Reshaping a minibinder against a DNA-binding protein

The target is a DNA-binding protein, or possibly one domain of it. Its site spans helices, strands and loops, mixing hydrophobic side chains with charged ones.

Target sequence: MGIVTREKLLQALDNIYGKKGMSRPDVEDLSDFVLSFFGYDDYVLDNVLSPAERDVFYNLEEYGILETYREEISILHGKVWRVNQWRYRKDKIDELASASADRKNETNIYDEIFKEM

Starting design, a 93-residue minibinder: GRRLRRVVIYYIKRFIRLLREFAELVSERGSSFDEEEVDNFINMIFGFIDNMIDYLHEADDENEEEYVEKLMKIVEKFEKALENQYYKIIRKQ

Computed backbone of the complex, before any changes:
């Protein structure tokens, strides 16, 4: 697939975080937060993240939206420089954005209404 | 804010790409390069990247356009210094 669009990212995040109870406006804020780092690119370097921002990225990695990649750049006489990256998992994002469009998530309404009363 | 972050990320990516290209050149030529000068070149890049990250986190959202304009001028000066160091290393070959 091609570029990760806002709409595609939003739908994928909604499939994950929406199902866990995150409100639609909060999912939209999360999507905009991620896009503020990636823009139209597929990756961002880890060193631009504050600790709090990195915690969010780790949560996204746990759910399969992002992955880490460690690039090693070999220099003269065995010196190695390491550059850590965060990358979209495009295959997973595409699956989540597409698979949820027509699914019926019906059962939990019954449980919520009738069990708690 | 978010615009300054995007600009900083853009420059960081450009300097990392330059570093990758430089590393490939050094690898192709083996041990003919002066190790101290190679280290200095690399440290210039990473040091400047660290400075840009600090600049981003210290910036005030109210004056973001002024921060972007100042950064662009600082990057221009840094690129000239970096180019000079690059040719100093290559000329010794």
């Amino acid at each position: 697939m091609g570029i990760v669009t806002r709409e595609k990212l939003l739908q994928a995040l909604d499939n994950i975080y929406g199902k866990k109870g995150m409100s639609r406006p909060d999912v939209e804020d999360l999507s905009d937060f991620v896009l503020s780092f990636f823009g139209y690119d597929d990756y961002v370097l880890d060193n631009v993240l504050s600790p709090a921002e990195r915690d969010v990225f780790y949560n996204l990695e746990e759910y399969g939206i992002l992955e880490t990649y460690r690039e090693e750049i070999s220099i003269l006489h065995g010196k190695v420089w390491r550059v850590n990256q965060w990358r979209y998992r495009k295959d997973k994002i595409d699956e989540l954005a597409s698979a949820s469009a027509d699914r019926k998530n019906e059962t939990n309404i019954y449980d919520e209404i009738f069990k708690e009363m | 804010g978010r615009r300054l972050r995007r600009v900083v990320i853009y420059y960081i990516k450009r300097f990392i790409r330059l570093l990758r290209e430089f590393a490939e050149l050094v690898s192709e030529r083996g041990s003919s390069f002066d190790e101290e000068e190679v280290d200095n070149f690399i440290n210039m890049i990473f040091g400047f990247i660290d400075n840009m990250i600090d600049y981003l986190h210290e910036a005030d959202d109210e004056n973001e356009e002024e921060y972007v304009e100042k950064l662009m001028k600082i990057v221009e000066k840094f690129e000239k210094a970096l180019e000079n160091q690059y040719y100093k290393i290559i000329r010794k070959q």

The binder's first helix runs past target Phe37, Tyr43 and Glu71, while its second meets target Ile75, Lys79 and Trp81. All structures and outcomes here are predictions, not experimental measurements. Each variant makes its swaps in the binder and is compared with the reference, the best design so far.

1. Arg20 to Gly, Glu35 to Tyr and Ile42 to Thr come first. Arg20 forms a salt bridge with target Glu71, Glu35 hydrogen-bonds to target His77, and Ile42 rests against target Ile75 and Trp81. The variant ranks far lower and has no reliable pose. Lost charge pairing, a helix loosened by glycine and weaker hydrophobic packing could all contribute.

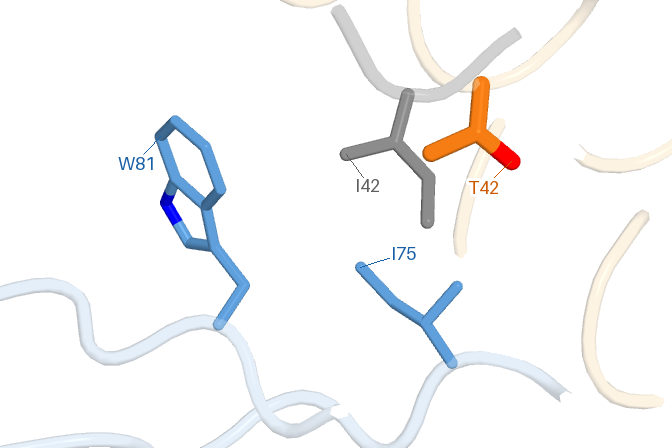
Ile42 to Thr beside target Ile75 and Trp81, with the old side chain gray, the new one orange and target residues blue. Only one of the repeated predictions is pictured each time, with dashes for its possible hydrogen bonds; the discussion ignores those that don't recur across predictions.

2. Arg5 to His accompanies Glu35 to Leu. Arg5 hydrogen-bonds to target Ser36, lies against Phe37 and pairs with Glu53; binder Glu35 meets target His77. By the model, binding is far less likely, and the placement is uncertain. Histidine, shorter and mostly neutral, probably cannot replace arginine's salt bridge.

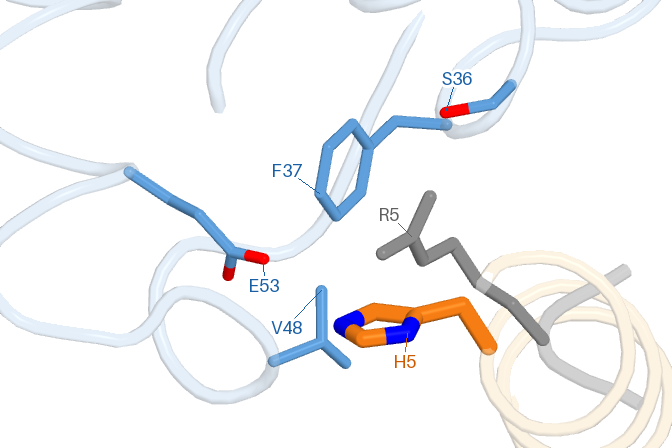
Arg5 to His near target Ser36, Phe37 and Glu53.

3. Arg2 to Val alters a contact with target Asp32 and Ser36, and Ile9 to Val shortens a side chain nestled among target Phe37, Val44 and Val48. This pair ranks lower. No dependable pose emerges, but valine may fill that hydrophobic patch less well, and it is a poor helix former.

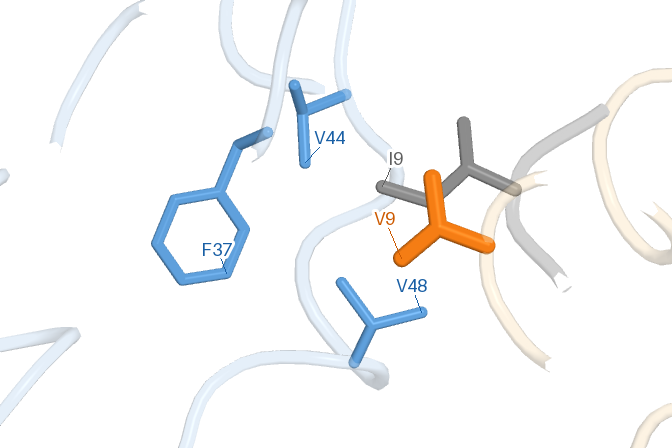
Ile9 to Val among target Phe37, Val44 and Val48.

4. Arg6 to Lys joins Phe46 to His. Arg6 hydrogen-bonds to the backbone of target Phe37, and Phe46 leans on target Trp81. The result ranks far lower, without a clear binding geometry. One possible cause is that a small polar ring suits the tryptophan poorly.

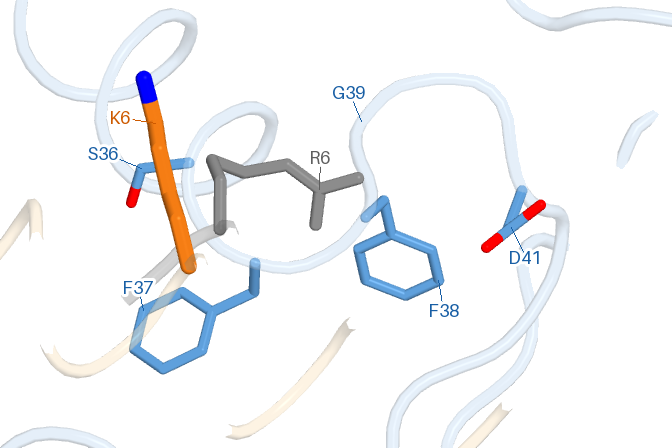
Arg6 to Lys near target Ser36, Phe37 and Asp41.

5. Lys13 to Trp comes with Glu35 to Ser. Lys13 pairs with target Asp41 and hydrogen-bonds to the backbone of target Tyr43, while Glu35 touches target His77. The model finds this variant far less likely to bind and cannot place it reliably. Tryptophan may be too bulky for this polar spot.

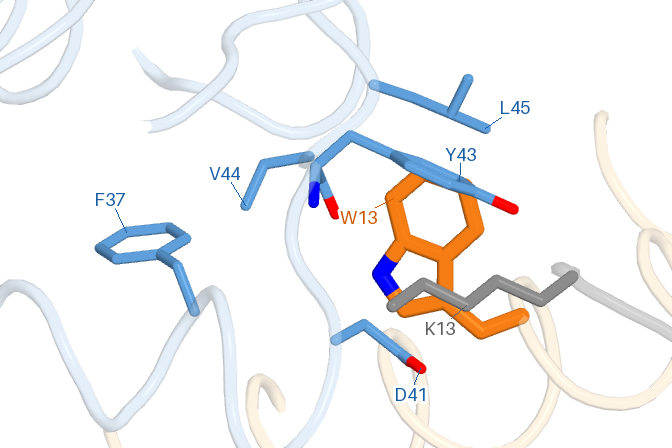
Lys13 to Trp near target Asp41, Tyr43 and Leu45.

6. The swaps are Arg5 to Met, Phe33 to Met and Ile42 to Val. Arg5 engages target Ser36, Phe37 and Glu53, binder loop residue Phe33 has no lasting contact, and Ile42 meets target Ile75 and Trp81. The variant ranks lower, its pose unresolved. Methionine's lack of charge at position 5 is a plausible cause.

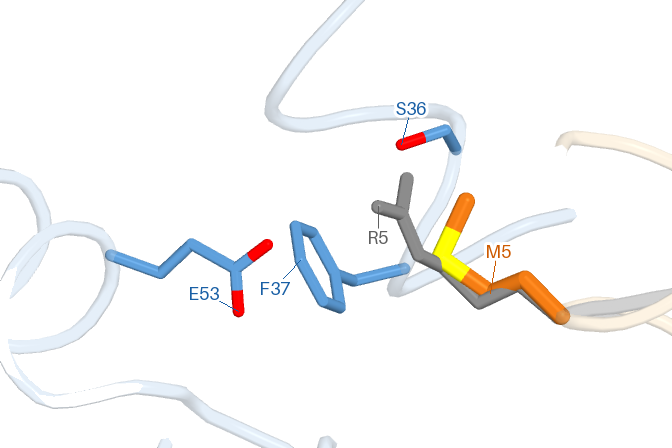
Arg5 to Met near target Ser36, Phe37 and Glu53.

7. Arg6 to Gln, Arg17 to Glu and Ile42 to Leu arrive together. Arg6 bonds to the backbone of target Phe37, Arg17 has no regular target partner, and Ile42 touches target Ile75 and Trp81. The variant ranks higher and becomes the reference. Gln6 only grazes target Leu35 and Ser36, Glu17 stays free, Leu42 keeps just target Ile75, and Ile12 loosens from target Leu45. These thinner contacts do not explain the gain.

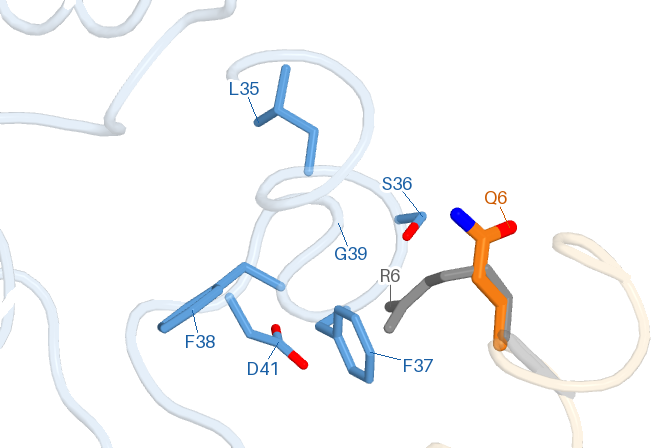
Arg6 to Gln near target Leu35, Ser36 and Phe37.

8. Gln6 to Ile and Glu35 to Asp change two light contacts, the first with target Leu35 and Ser36, the second now with target Leu76 and Lys79. Binding is less likely, by the model. Ile6 skims target Ser36, Asp35 hydrogen-bonds to target His77, and Arg20 leaves target Ile73. The added hydrogen bond is evidently not enough, though the cause is unclear.

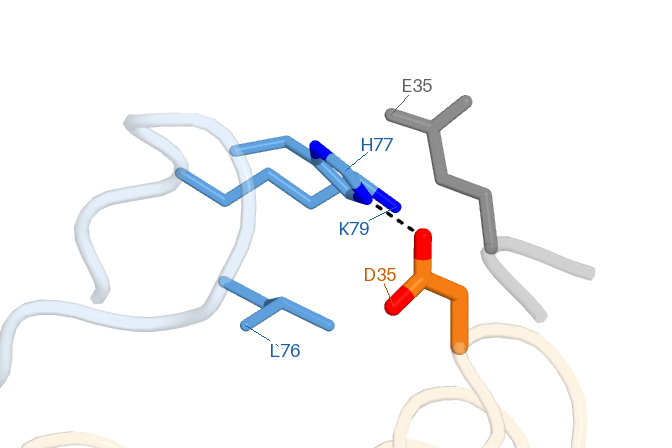
Glu35 to Asp near target Leu76, His77 and Lys79.

9. Ile12 to Val is paired with Arg20 to Leu. Ile12 brushes target Leu45 and Val48, whereas Arg20 bridges to target Glu71 and lies on Ile73. The variant ranks far lower and yields no trustworthy pose. Leucine cannot pair with glutamate, which seems the likelier problem.

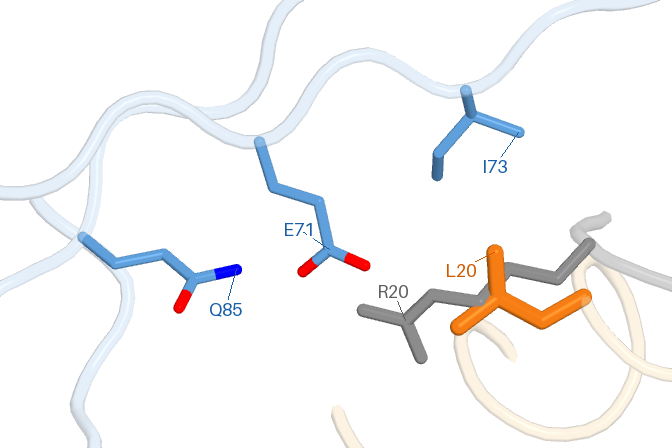
Arg20 to Leu near target Glu71, Ile73 and Gln85.

10. Arg5 to Glu reverses the charge facing target Glu53, and Val38 to Leu enlarges a side chain touching target Leu76. The model rates binding far less likely and leaves the pose in doubt. Repulsion between the two glutamates is a reasonable inference.

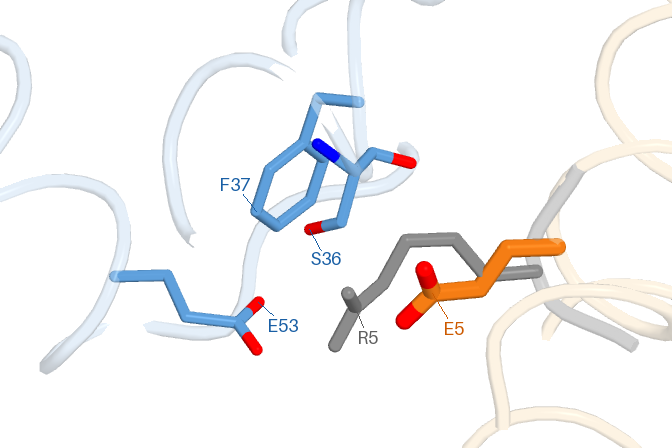
Arg5 to Glu, laid onto the reference's pose, near target Ser36, Phe37 and Glu53.

11. Arg5 to Leu comes with Ile49 to Val. Arg5 holds target Ser36, Phe37 and Glu53, while Ile49 just reaches target Asn47. This combination ranks far lower, with no settled placement. Leucine might still cover the aromatic ring, but it offers neither the hydrogen bond nor the salt bridge.

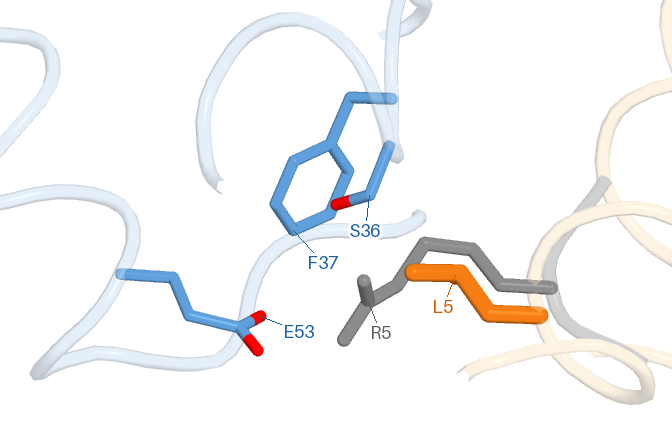
Arg5 to Leu near target Ser36, Phe37 and Glu53.

12. Lys13 to Gln neutralizes the partner of target Asp41 and Tyr43, and Ser27 to Arg changes a residue without a stable contact. The variant ranks higher, and both swaps carry forward. Gln13 gives up the salt bridge but keeps its hold on target Tyr43, and Arg27 finds no lasting partner. Arg2 now pairs with target Asp29, Gln6 meets target Ser36, and Ile12 regains target Leu45, suggesting a better-seated first helix.

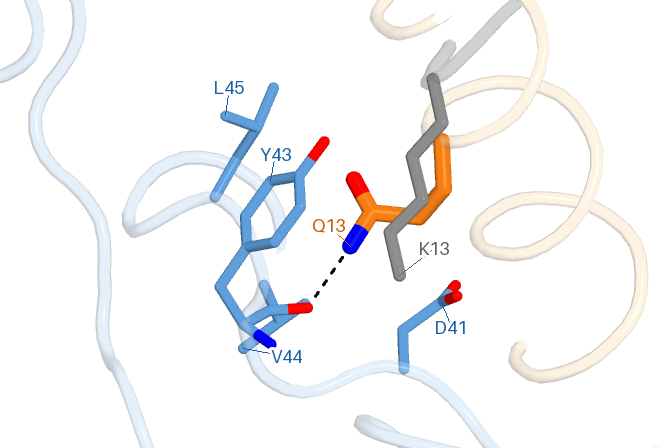
Lys13 to Gln near target Asp41, Tyr43 and Leu45.

13. Ile12 to Ser and Leu42 to Val shrink the side chains on target Leu45 and Ile75, respectively. More likely to bind by the model, this variant becomes the reference. Ser12 hardly reaches target Leu45, and Val42 shifts to target Trp81. Binder Arg2 loses its salt bridge, but Leu19 and Phe22 gain target Ile75, and Phe46 gains target Val83. Smaller side chains may let the helices settle against the target's strands.

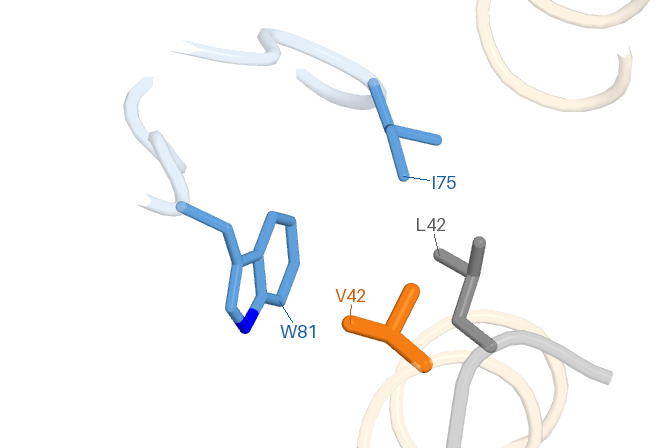
Leu42 to Val beside target Ile75 and Trp81.

14. Gln13 to Lys is combined with Asp50 to Asn. Gln13 now hydrogen-bonds to target Asp41 and touches Tyr43 and Leu45; binder Asp50 grazes target Asn47. The variant ranks far lower. Lys13 restores the salt bridge and Asn50 keeps the light contact, but Arg2, Ile9 and Leu19 lose target Ser36, Val44 and Ile75, respectively. The charge pair may come at the expense of packing along the helix.

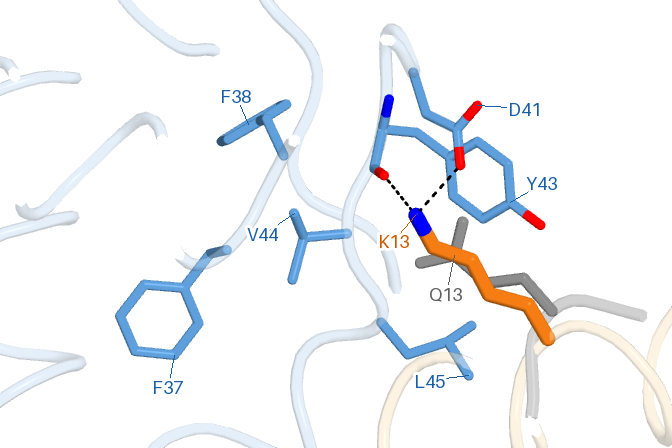
Gln13 to Lys near target Asp41, Tyr43 and Val44.

15. Gln13 to Lys, facing target Asp41 and Tyr43, now joins Ala23 to Val and Asp39 to Phe. Ala23 touches target Ile75, and Asp39 pairs with target Lys79. Predicted binding is far less likely. Val23 adds target Ile73, and Phe39 covers target Ile75, Lys79 and Trp81, yet the same three contacts vanish as in variant 14. That points toward the shared lysine without isolating it.

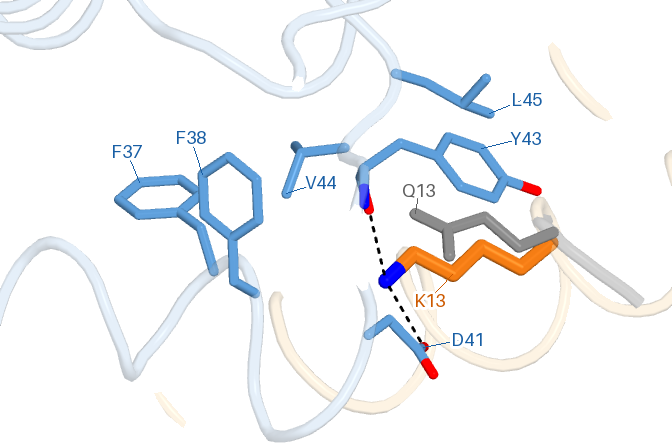
Gln13 to Lys near target Asp41, Tyr43 and Leu45.

16. Ile16 to Leu accompanies Asp39 to Phe. Ile16 lightly touches target Leu45 and Val83, and Asp39 bridges to target Lys79. This variant ranks higher and takes over as the reference. Leu16 sits against target Val83, Phe39 spreads over target Leu76, Lys79 and Trp81, and Val42 gains target Ile75 as binder Phe22 loses it. Broader hydrophobic contact appears to outweigh the lost salt bridge.

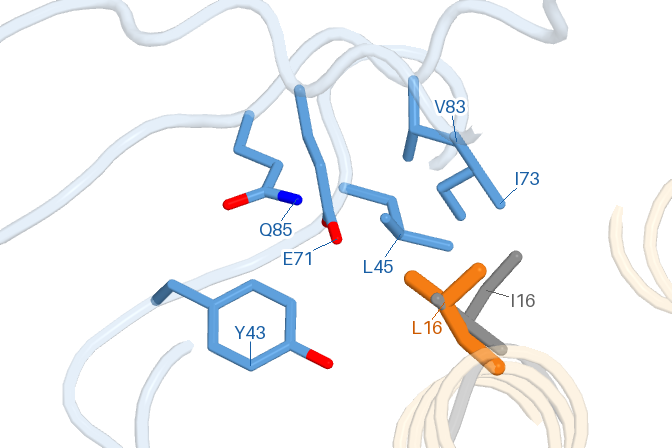
Ile16 to Leu near target Leu45, Ile73 and Val83.

17. Ile9 to Val, Gln13 to Lys and Leu56 to Ala are made together. Ile9 sits among target Phe37, Val44 and Val48, Gln13 bonds to target Asp41 and Tyr43, and Leu56 covers target Val48. The variant ranks far lower. Val9 keeps its partners and Lys13 forms its salt bridge, but Ala56 loses contact, and binder His57 lets go of target Asn47 and Val48. Both that loss and the lysine may contribute.

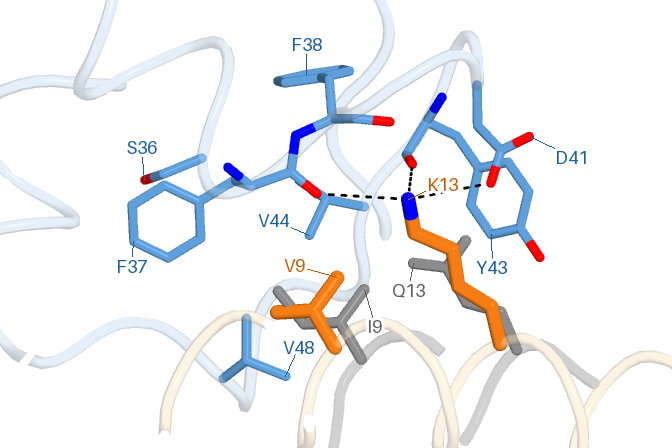
Gln13 to Lys and Ile9 to Val near target Phe37, Asp41, Tyr43 and Val48.

Variant 16 is the best overall, ranking far higher than the start, with a confidently predicted interface. It carries Arg6 to Gln, Ile12 to Ser, Lys13 to Gln, Ile16 to Leu, Arg17 to Glu, Ser27 to Arg, Asp39 to Phe and Ile42 to Val.

Final design: GRRLRQVVIYYSQRFLELLREFAELVRERGSSFDEEEVFNFVNMIFGFIDNMIDYLHEADDENEEEYVEKLMKIVEKFEKALENQYYKIIRKQ

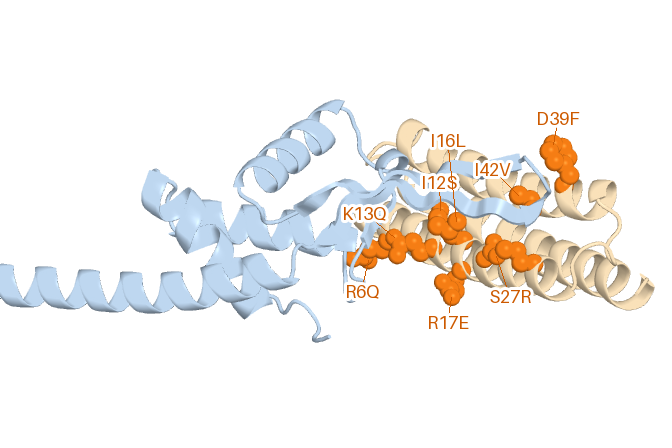
The final complex, with the target pale blue, the binder pale orange and side chains that differ from the start as orange spheres.

Because no swap is tested alone, the lessons for single positions are inferences. On the binder's first helix, the predictions favor arginines at 5 and 20 to pair with target Glu53 and Glu71. Between them, they favor isoleucine at 9 for target Phe37, Val44 and Val48, neutral glutamine at 13 to hydrogen-bond with target Asp41 and Tyr43, and leucine at 16 for target Val83. Binder Leu19, Ala23 and Val26 surround target Ile75.

On the second helix, they favor hydrophobic cover. Binder Val38, Phe39, a compact Val42 and Phe46 lie over the target's strands around Leu76 and Trp81, while binder Ile53, Leu56 and His57 enclose target Val48.

The predictions argue against replacing Arg5 or Arg20, putting tryptophan or lysine at 13, trimming Ile9 or Leu56, and placing polar side chains at 42 or 46. They also disfavor gaining a salt bridge at the cost of packing along the helices.